Biochemist: The target is a GCN5-related N-acetyltransferase from Shewanella: MANNLEKYTSATQTLCASFTLENAYISPLITADIAALKAIGMHPDIWRFARFPKETTDAFDCYLKRVLSEPNSLLFTIRCGSTHKAIGFTRLKNINLAEKRAEIGTWLTGEYQGKKLNRYIKQQVLKVGFNILQLDEIYCYVTENNQPSIKSLLAFGFQIDANKQRLSPTQKGLLEIPQHYIFITAAQFNSLNKP

The starting binder is a nanobody, numbered sequentially along its chain: QVQLVESVGGLVQPGDSLRLSCAASGPPFRLYSMAWFRQVPGKEREFVSHIISDGRTKYADSVEGRFTISRDSAKRTVYLQMNTLAPEDTAAYYCAAVLNFSIIFEKPEQFTSWGQGTLVTVSS

Structure prediction before any mutation:
């Protein structure tokens, strides 16, 4: 019993032995990354901090299958800069080129939650959306009780549109809760990133 | 919005070869994956082949070994080389595209941009 827990903890700890916030990067998600992302998603420490599956590999597998099959999405693997191993993934989803908007989503390992890694990853994803896709607006929905995420997004330069609040999607055993529409425009992003 | 223009198809004999091309314009070509579908009147569009920007491909079983999909990023063009054509290959051929650089798609509803189609007839 101790050997199994020790192996599982050790595997998580060795994913990025010399990771720094400036070292993380995104690259296109490829099929070879899927097994690594499933293994990360099955780790108990991830479940403690993530919104994803709580106790079963089946729930995470279903989530990942849905994400991989969604049209109008660009998927990125988040990699440790020193080991180049997958430590999470992120995406632009619901990409609408006619309206010039898309939704951003990010997922990271539990080991790196709470660090400023999300800022560097957001910058890279926003550059794809604003500079390459030439979008006008990138948004996300955040439940109103998730104050740490809201504060982090506002500190980055996102803003809330109170007129676009919605109720969270119904899930078995969960109460519906208001979600804030939190967004950033291309103009705002460009002024934050002036040299 | 990517715009797709297929080459002219043709009338060919069984055993002949034909090459279709599809030129793409609009957003950056490297962010799109490209596919070919075909349709016989009265039937649903059938998957033929898909190519990701990194060169990964997939073929329908009915065309594997005879058809080759390829892409030329400099020309912003995808090709379908069709060899050993048979009467069963007679169809309207459609070029399709979707923002995707990660995974193979095979269903028509997964593609967001479509060409107008080009007719390929293989005489019996």
């Amino acid at each position: 019993m101790a050997n199994n827990l020790e192996k599982y903890t050790s595997a998580t700890q060795t994913l990025c032995a010399s990771f720094t916030l400036e070292n993380a990067y995104i690259s296109p998600l490829i099929t070879a990354d899927i097994a690594a992302l499933k293994a990360i998603g099955m780790h108990p420490d991830i479940w403690r901090f993530a919104r994803f599956p709580k106790e079963t590999t089946d729930a995470f597998d279903c989530y990942l299958k849905r994400v991989l099959s969604e049209p109008n999405s660009l998927l990125f693997t988040i990699r440790c800069g020193s080991t180049h191993k997958a430590i999470g993934f992120t995406r632009l989803k619901n990409i609408n080129l006619a309206e010039k908007r898309a939704e951003i989503g990010t997922w990271l390992t539990g080991e790196y939650q709470g660090k400023k890694l999300n800022r560097y990853i957001k910058q890279q994803v926003l550059k794809v959306g604003f500079n390459i896709l030439q979008l006008d607006e990138i948004y996300c929905y955040v439940t109103e009780n998730n104050q740490p995420s809201i504060k982090s997004l506002l500190a980055f330069g996102f803003q809330i549109d109170a007129n676009k609040q919605r109720l969270s999607p119904t899930q078995k055993g969960l109460l519906e809760i208001p979600q804030h529409y939190i967004f950033i425009t291309a103009a705002q992003f460009n002024s934050l990133n002036k040299p | 919005q990517v715009q797709l223009v297929e080459s002219v198809g043709g009338l060919v004999q069984p055993g002949d070869s034909l090459r279709l091309s599809c030129a793409a314009s609009g957003p950056p070509f490297r962010l799109y994956s490209m596919a070919w579908f075909r349709q016989v009147p009265g039937k649903e569009r059938e998957f033929v082949s898909h190519i990701i920007s990194d060169g990964r491909t997939k073929y329908a079983d009915s065309v594997e070994g005879r058809f080759t999909i390829s892409r030329d990023s400099a020309k912003r063009t995808v090709y379908l080389q069709m060899n050993t054509l048979a009467p069963e290959d007679t169809a309207a051929y459609y070029c399709a595209a979707v923002l995707n650089f990660s995974i193979i798609f095979e269903k028509p509803e997964q593609f967001t941009s479509w060409g107008q189609g080009t007719l390929v007839t293989v005489s019996s």

Where do they meet?

Structural biologist: At a largely hydrophobic target surface spanning Pro28 to Thr31, Leu68 to Phe76, Ile95, Leu97, Ile132 and Leu133. The nanobody's CDR3 loop makes most contacts. Every structure and binding outcome here is a prediction from modeled complexes, not a measurement.

Biochemist: The first step edits CDR1, tyrosine 32 to leucine. The tyrosine grazes target Leu97.

Structural biologist: That is predicted to be helpful and becomes the working design. Leu32 makes no steady contact, but binder Leu31 gains target Leu74, so the benefit may be indirect.

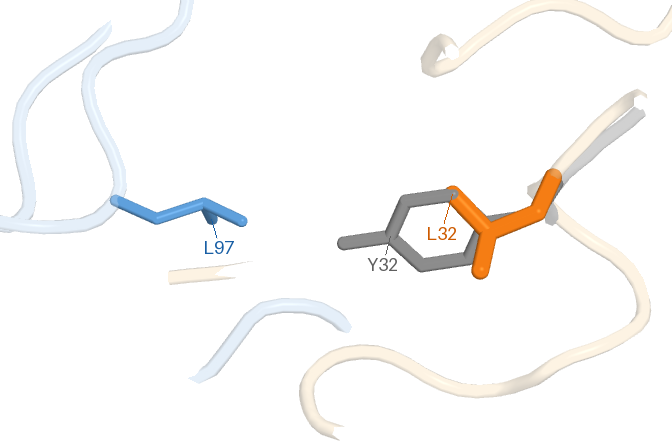
Tyrosine 32 to leucine near target Leu97, with old side chains gray, new ones orange and target residues blue. Here and below, any dashes link polar atoms that lie close in one sampled model; the text goes by what most predictions agree on, which may be fewer bonds.

Biochemist: What about glutamine 110 to tryptophan in CDR3? The glutamine hydrogen-bonds to target Ser69's backbone.

Structural biologist: The calculation strongly disfavors it, finding no reliable binding mode. The bulky ring probably cannot replace that polar contact.

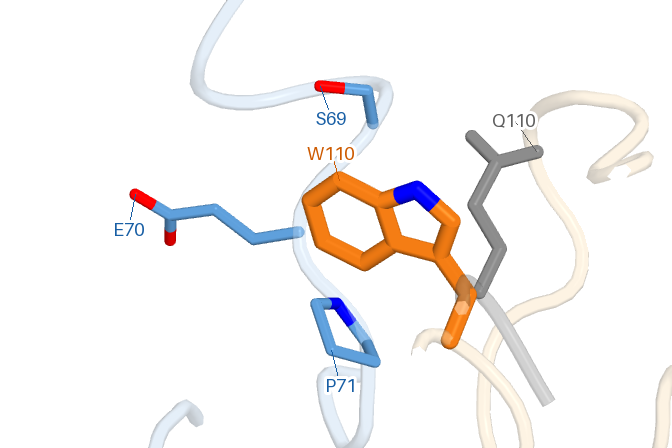
Glutamine 110 to tryptophan beside target Ser69, Glu70 and Pro71.

Biochemist: And serine 102 to threonine in CDR3? The serine rests against target Leu29, hydrogen-bonding to its backbone.

Structural biologist: It is predicted to be harmless, though not adopted. Threonine keeps both interactions, presumably because it retains the hydroxyl.

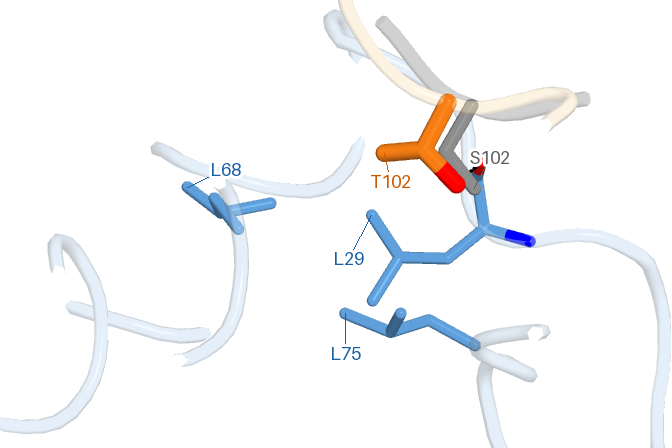
Serine 102 to threonine near target Leu29, Leu68 and Leu75.

Biochemist: Threonine 112, in CDR3, touches and hydrogen-bonds to target Asn72. Suppose it goes to aspartate?

Structural biologist: That is predicted to destabilize the complex severely, leaving its arrangement uncertain. Partly burying a charge there may be costly.

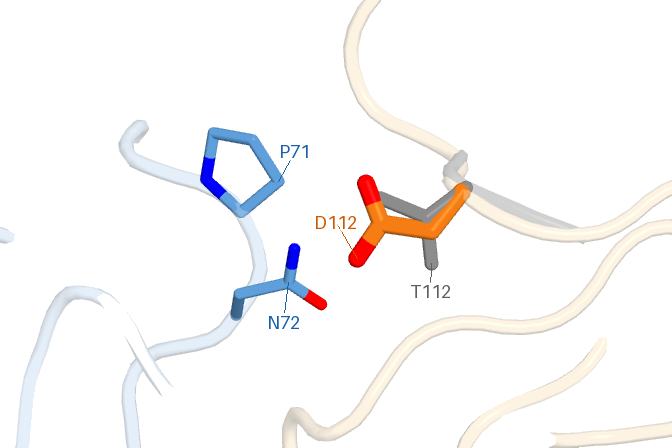
Threonine 112 to aspartate beside target Pro71 and Asn72.

Biochemist: Now leucine 31 to phenylalanine, serine 102 to threonine and isoleucine 103 to serine. The old residues contact target Leu74 and Leu133, Leu29, and Leu68, respectively.

Structural biologist: The combination outperforms in silico and is carried forward. Phe31 adds target Val128 and Ile132, plausibly filling that hydrophobic patch better. Thr102 only brushes the target, while Ser103 hydrogen-bonds to target Leu68's backbone. Binder Leu99 gains backbone-to-backbone bonds with target Asn72 and Ser73. No single edit can take the credit.

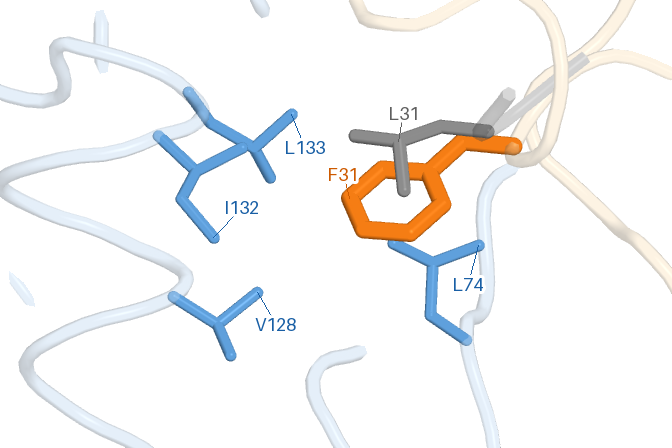
Leucine 31 to phenylalanine among target Leu74, Val128, Ile132 and Leu133.

Biochemist: Take proline 28 to leucine in CDR1, serine 53 to leucine in CDR2 and glutamate 106 to threonine in CDR3. Only the proline has a steady contact, with target Ile132.

Structural biologist: The calculation is indifferent, so the working design stays. Leu28 reaches target Leu97 and Leu133, Leu53 meets target Pro28, and binder Asp54 engages target Ile30 and Thr31. Contacts lost at target Leu97 and Asn72 by other residues may offset those gains.

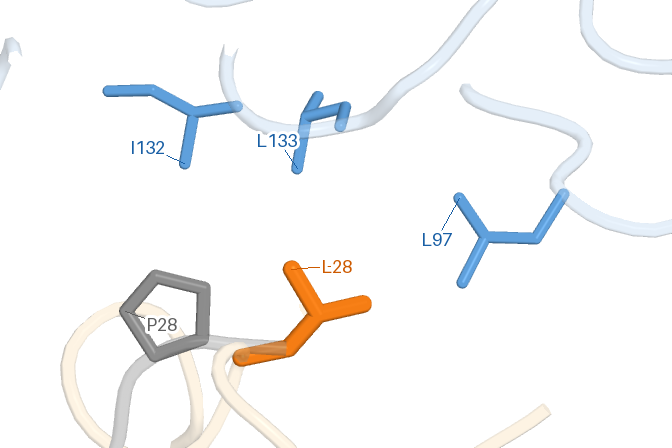
Proline 28 to leucine near target Leu97, Ile132 and Leu133.

Biochemist: And serine 53 to leucine alone, replacing that unengaged serine?

Structural biologist: It underperforms in silico. Leu53 again lies against target Pro28, so the contacts don't explain the loss.

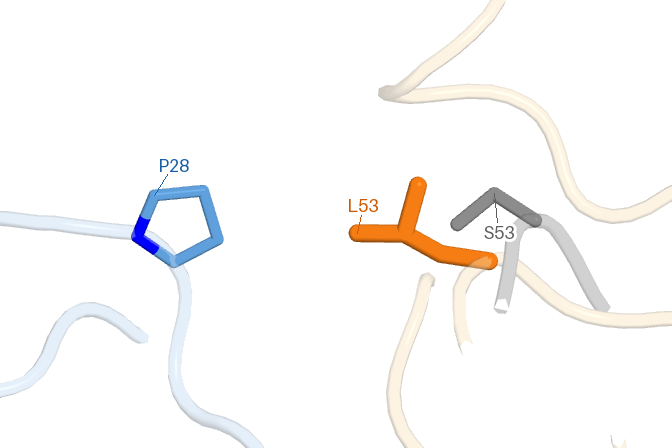
Serine 53 to leucine beside target Pro28.

Biochemist: Next come arginine 30 to lysine and phenylalanine 31 to glycine in CDR1, with leucine 99 to isoleucine in CDR3. Arg30 skims target Ile132, Phe31 covers its hydrophobic patch, and Leu99 adds packing against target Ile95 and Leu97 to its backbone bonds.

Structural biologist: These are predicted to be very harmful, and no dependable complex emerges. Glycine strips away the ring, and isoleucine's branching might disturb the backbone pairing, but their effects can't be separated.

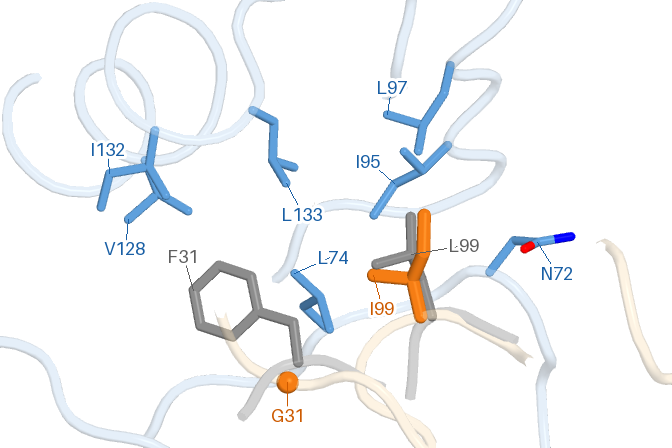
Leucine 99 to isoleucine and phenylalanine 31 to glycine near target Asn72, Leu74, Leu97 and Ile132.

Biochemist: How does proline 27 to tryptophan fare? This CDR1 proline sits against target Leu97.

Structural biologist: The calculation disfavors it. Tryptophan keeps Leu97 and adds target Leu133, so losing proline's loop rigidity may outweigh the extra packing.

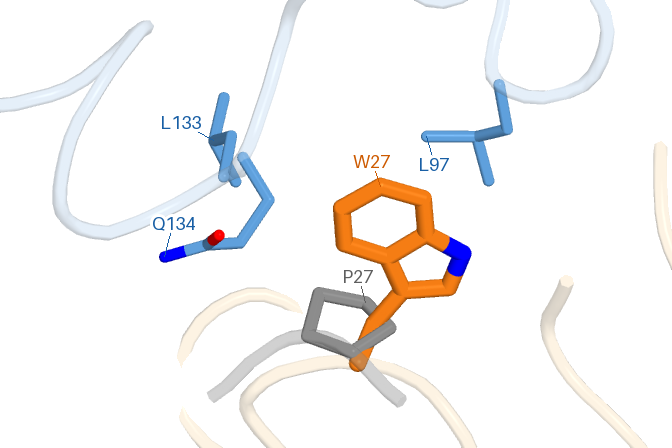
Proline 27 to tryptophan near target Leu97, Leu133 and Gln134.

Biochemist: Consider arginine 30 to leucine, phenylalanine 101 to arginine and glutamine 110 to glutamate. Arg30 and Gln110 now just brush target Ile132 and Pro71, while CDR3's Phe101 nestles among target Pro28, Leu74, Leu75 and Phe76.

Structural biologist: Together they underperform badly in silico, without a trustworthy placement. Putting charge in that nonpolar pocket is the likeliest cause, though it isn't isolated.

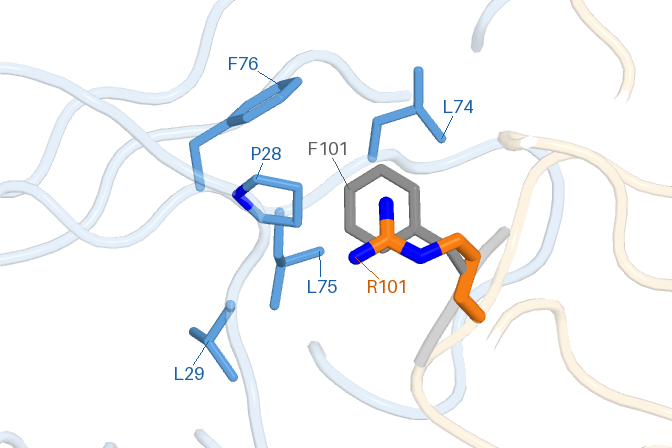
Phenylalanine 101 to arginine among target Pro28, Leu74, Leu75 and Phe76.

Biochemist: What of proline 27 to tryptophan with valine 98 to asparagine and threonine 102 to valine? Pro27 contacts target Leu97, CDR3's Val98 leans on target Pro71 and Asn72, and Thr102 skims target Leu29 and Leu68.

Structural biologist: The set is predicted to destabilize the complex greatly, and the binder's position becomes unclear. Tryptophan is already disfavored alone; losing valine's nonpolar packing or threonine's hydroxyl may compound that.

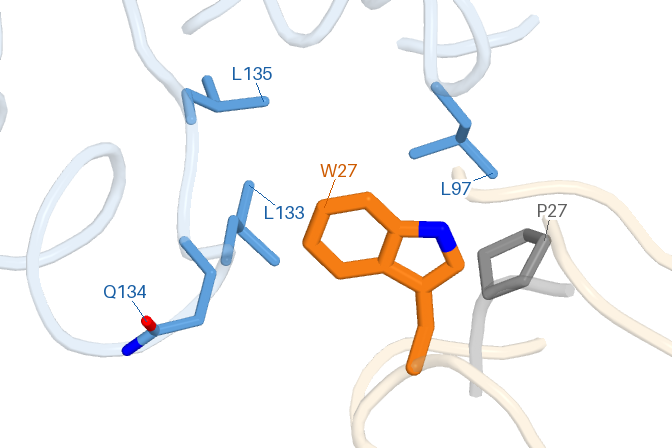
Proline 27 to tryptophan near target Leu97, Leu133, Gln134 and Leu135.

Biochemist: And serine 103 to glycine? The serine hydrogen-bonds to target Leu68's backbone.

Structural biologist: It is predicted to be harmless, but isn't kept. Glycine bonds there through its own backbone, joined by binder Asn100 and Thr102, so the side chain seems dispensable.

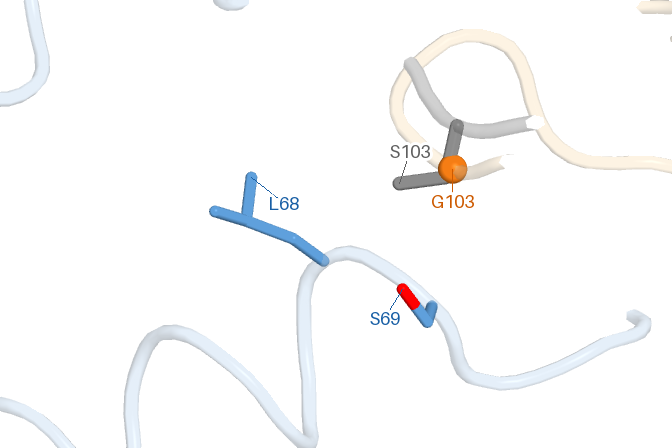
Serine 103 to glycine beside target Leu68 and Ser69.

Biochemist: Suppose phenylalanine 31 goes to methionine, leucine 99 to threonine and phenylalanine 101 to alanine. Those residues cover the target's Ile132 patch, Ile95 and Leu97, and the Phe76 pocket, respectively.

Structural biologist: That is heavily disfavored by the calculation, with no convincing docked arrangement. Shrinking these side chains together probably removes too much hydrophobic packing.

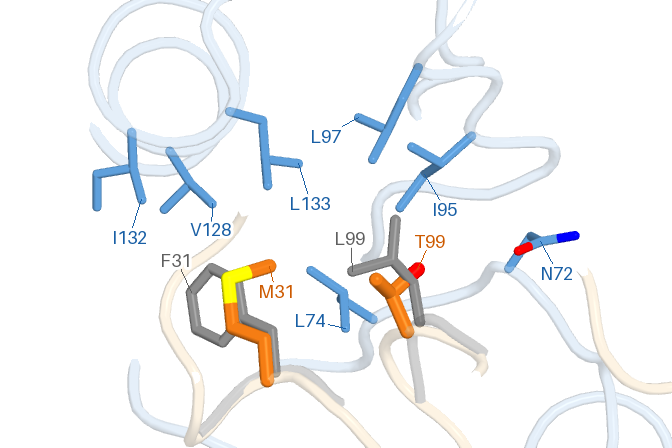
Leucine 99 to threonine and phenylalanine 31 to methionine near target Leu74, Ile95, Leu97 and Ile132.

Biochemist: Then proline 27 to isoleucine, phenylalanine 31 to leucine and, in CDR3, phenylalanine 105 to tryptophan? They start against target Leu97, the Ile132 patch, and Ser69 and Pro71, respectively.

Structural biologist: The variant falls far short in silico. Ile27 adds target Leu133 and Trp105 adds target Glu70, but Leu31 only grazes its patch. Binder Val98 loses its packing, and Leu99 its bond to target Asn72. Those losses likely dominate.

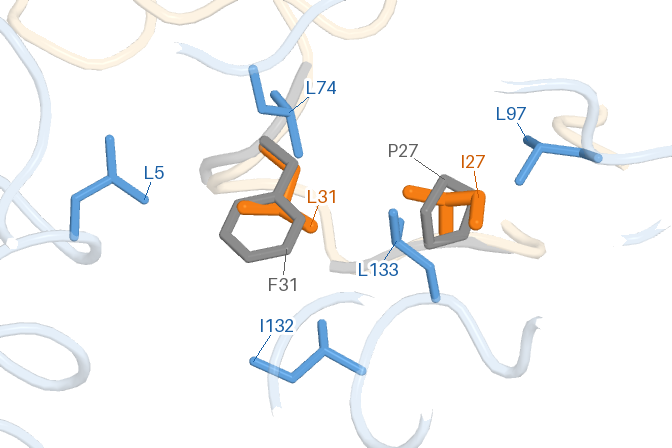
Phenylalanine 31 to leucine and proline 27 to isoleucine near target Leu74, Leu97, Ile132 and Leu133.

Biochemist: What about proline 28 to leucine, leucine 32 to tyrosine and serine 53 to leucine? The proline touches target Ile132; the others make no steady contact.

Structural biologist: This is predicted to stabilize the complex and becomes the working design. Leu28 spans target Leu97, Ile132 and Leu133, Tyr32 grazes Leu97, and Leu53 meets target Pro28. Binder Asp54 touches target Ile30 and hydrogen-bonds to Thr31. These gains apparently outweigh packing lost by binder Pro27 and Phe31. Context seems to matter, since Leu53 alone is disfavored, as is Tyr32 relative to leucine in the starting design.

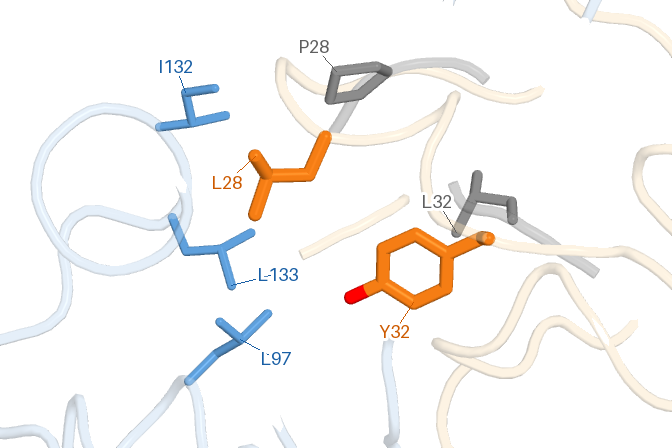
Proline 28 to leucine and leucine 32 to tyrosine near target Leu97, Ile132 and Leu133.

Biochemist: Which design is best overall?

Structural biologist: That one, which far outperforms the start in silico and has a confidently modeled interface: QVQLVESVGGLVQPGDSLRLSCAASGPLFRFYSMAWFRQVPGKEREFVSHIILDGRTKYADSVEGRFTISRDSAKRTVYLQMNTLAPEDTAAYYCAAVLNFTSIFEKPEQFTSWGQGTLVTVSS

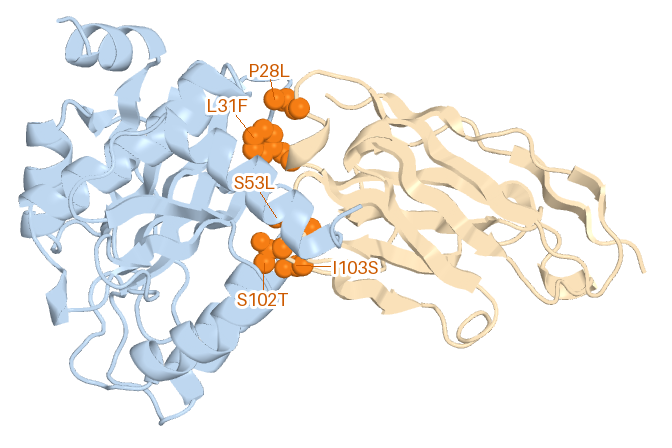
The final complex, with the target pale blue, the binder pale orange and side chains differing from the start as orange spheres.

Biochemist: So what does this target want?

Structural biologist: The predictions favor large hydrophobic binder residues: Phe101 in the target's Phe76 pocket, Leu99 against Ile95 and Leu97, and Phe31 and Leu28 around Ile132. Binder Val98 and Phe105 cover target Pro71, while Leu53 and Asp54 engage target Pro28 to Thr31, though Leu53 is favored only in combination.

They also favor hydrogen bonds to the target's backbone from binder Leu99, Asn100, Thr102 and Ser103, with serine or threonine suiting 102 and serine or glycine 103. They disfavor tryptophan at 27 or 110, aspartate at 112, and combinations that shrink or charge the hydrophobic anchors.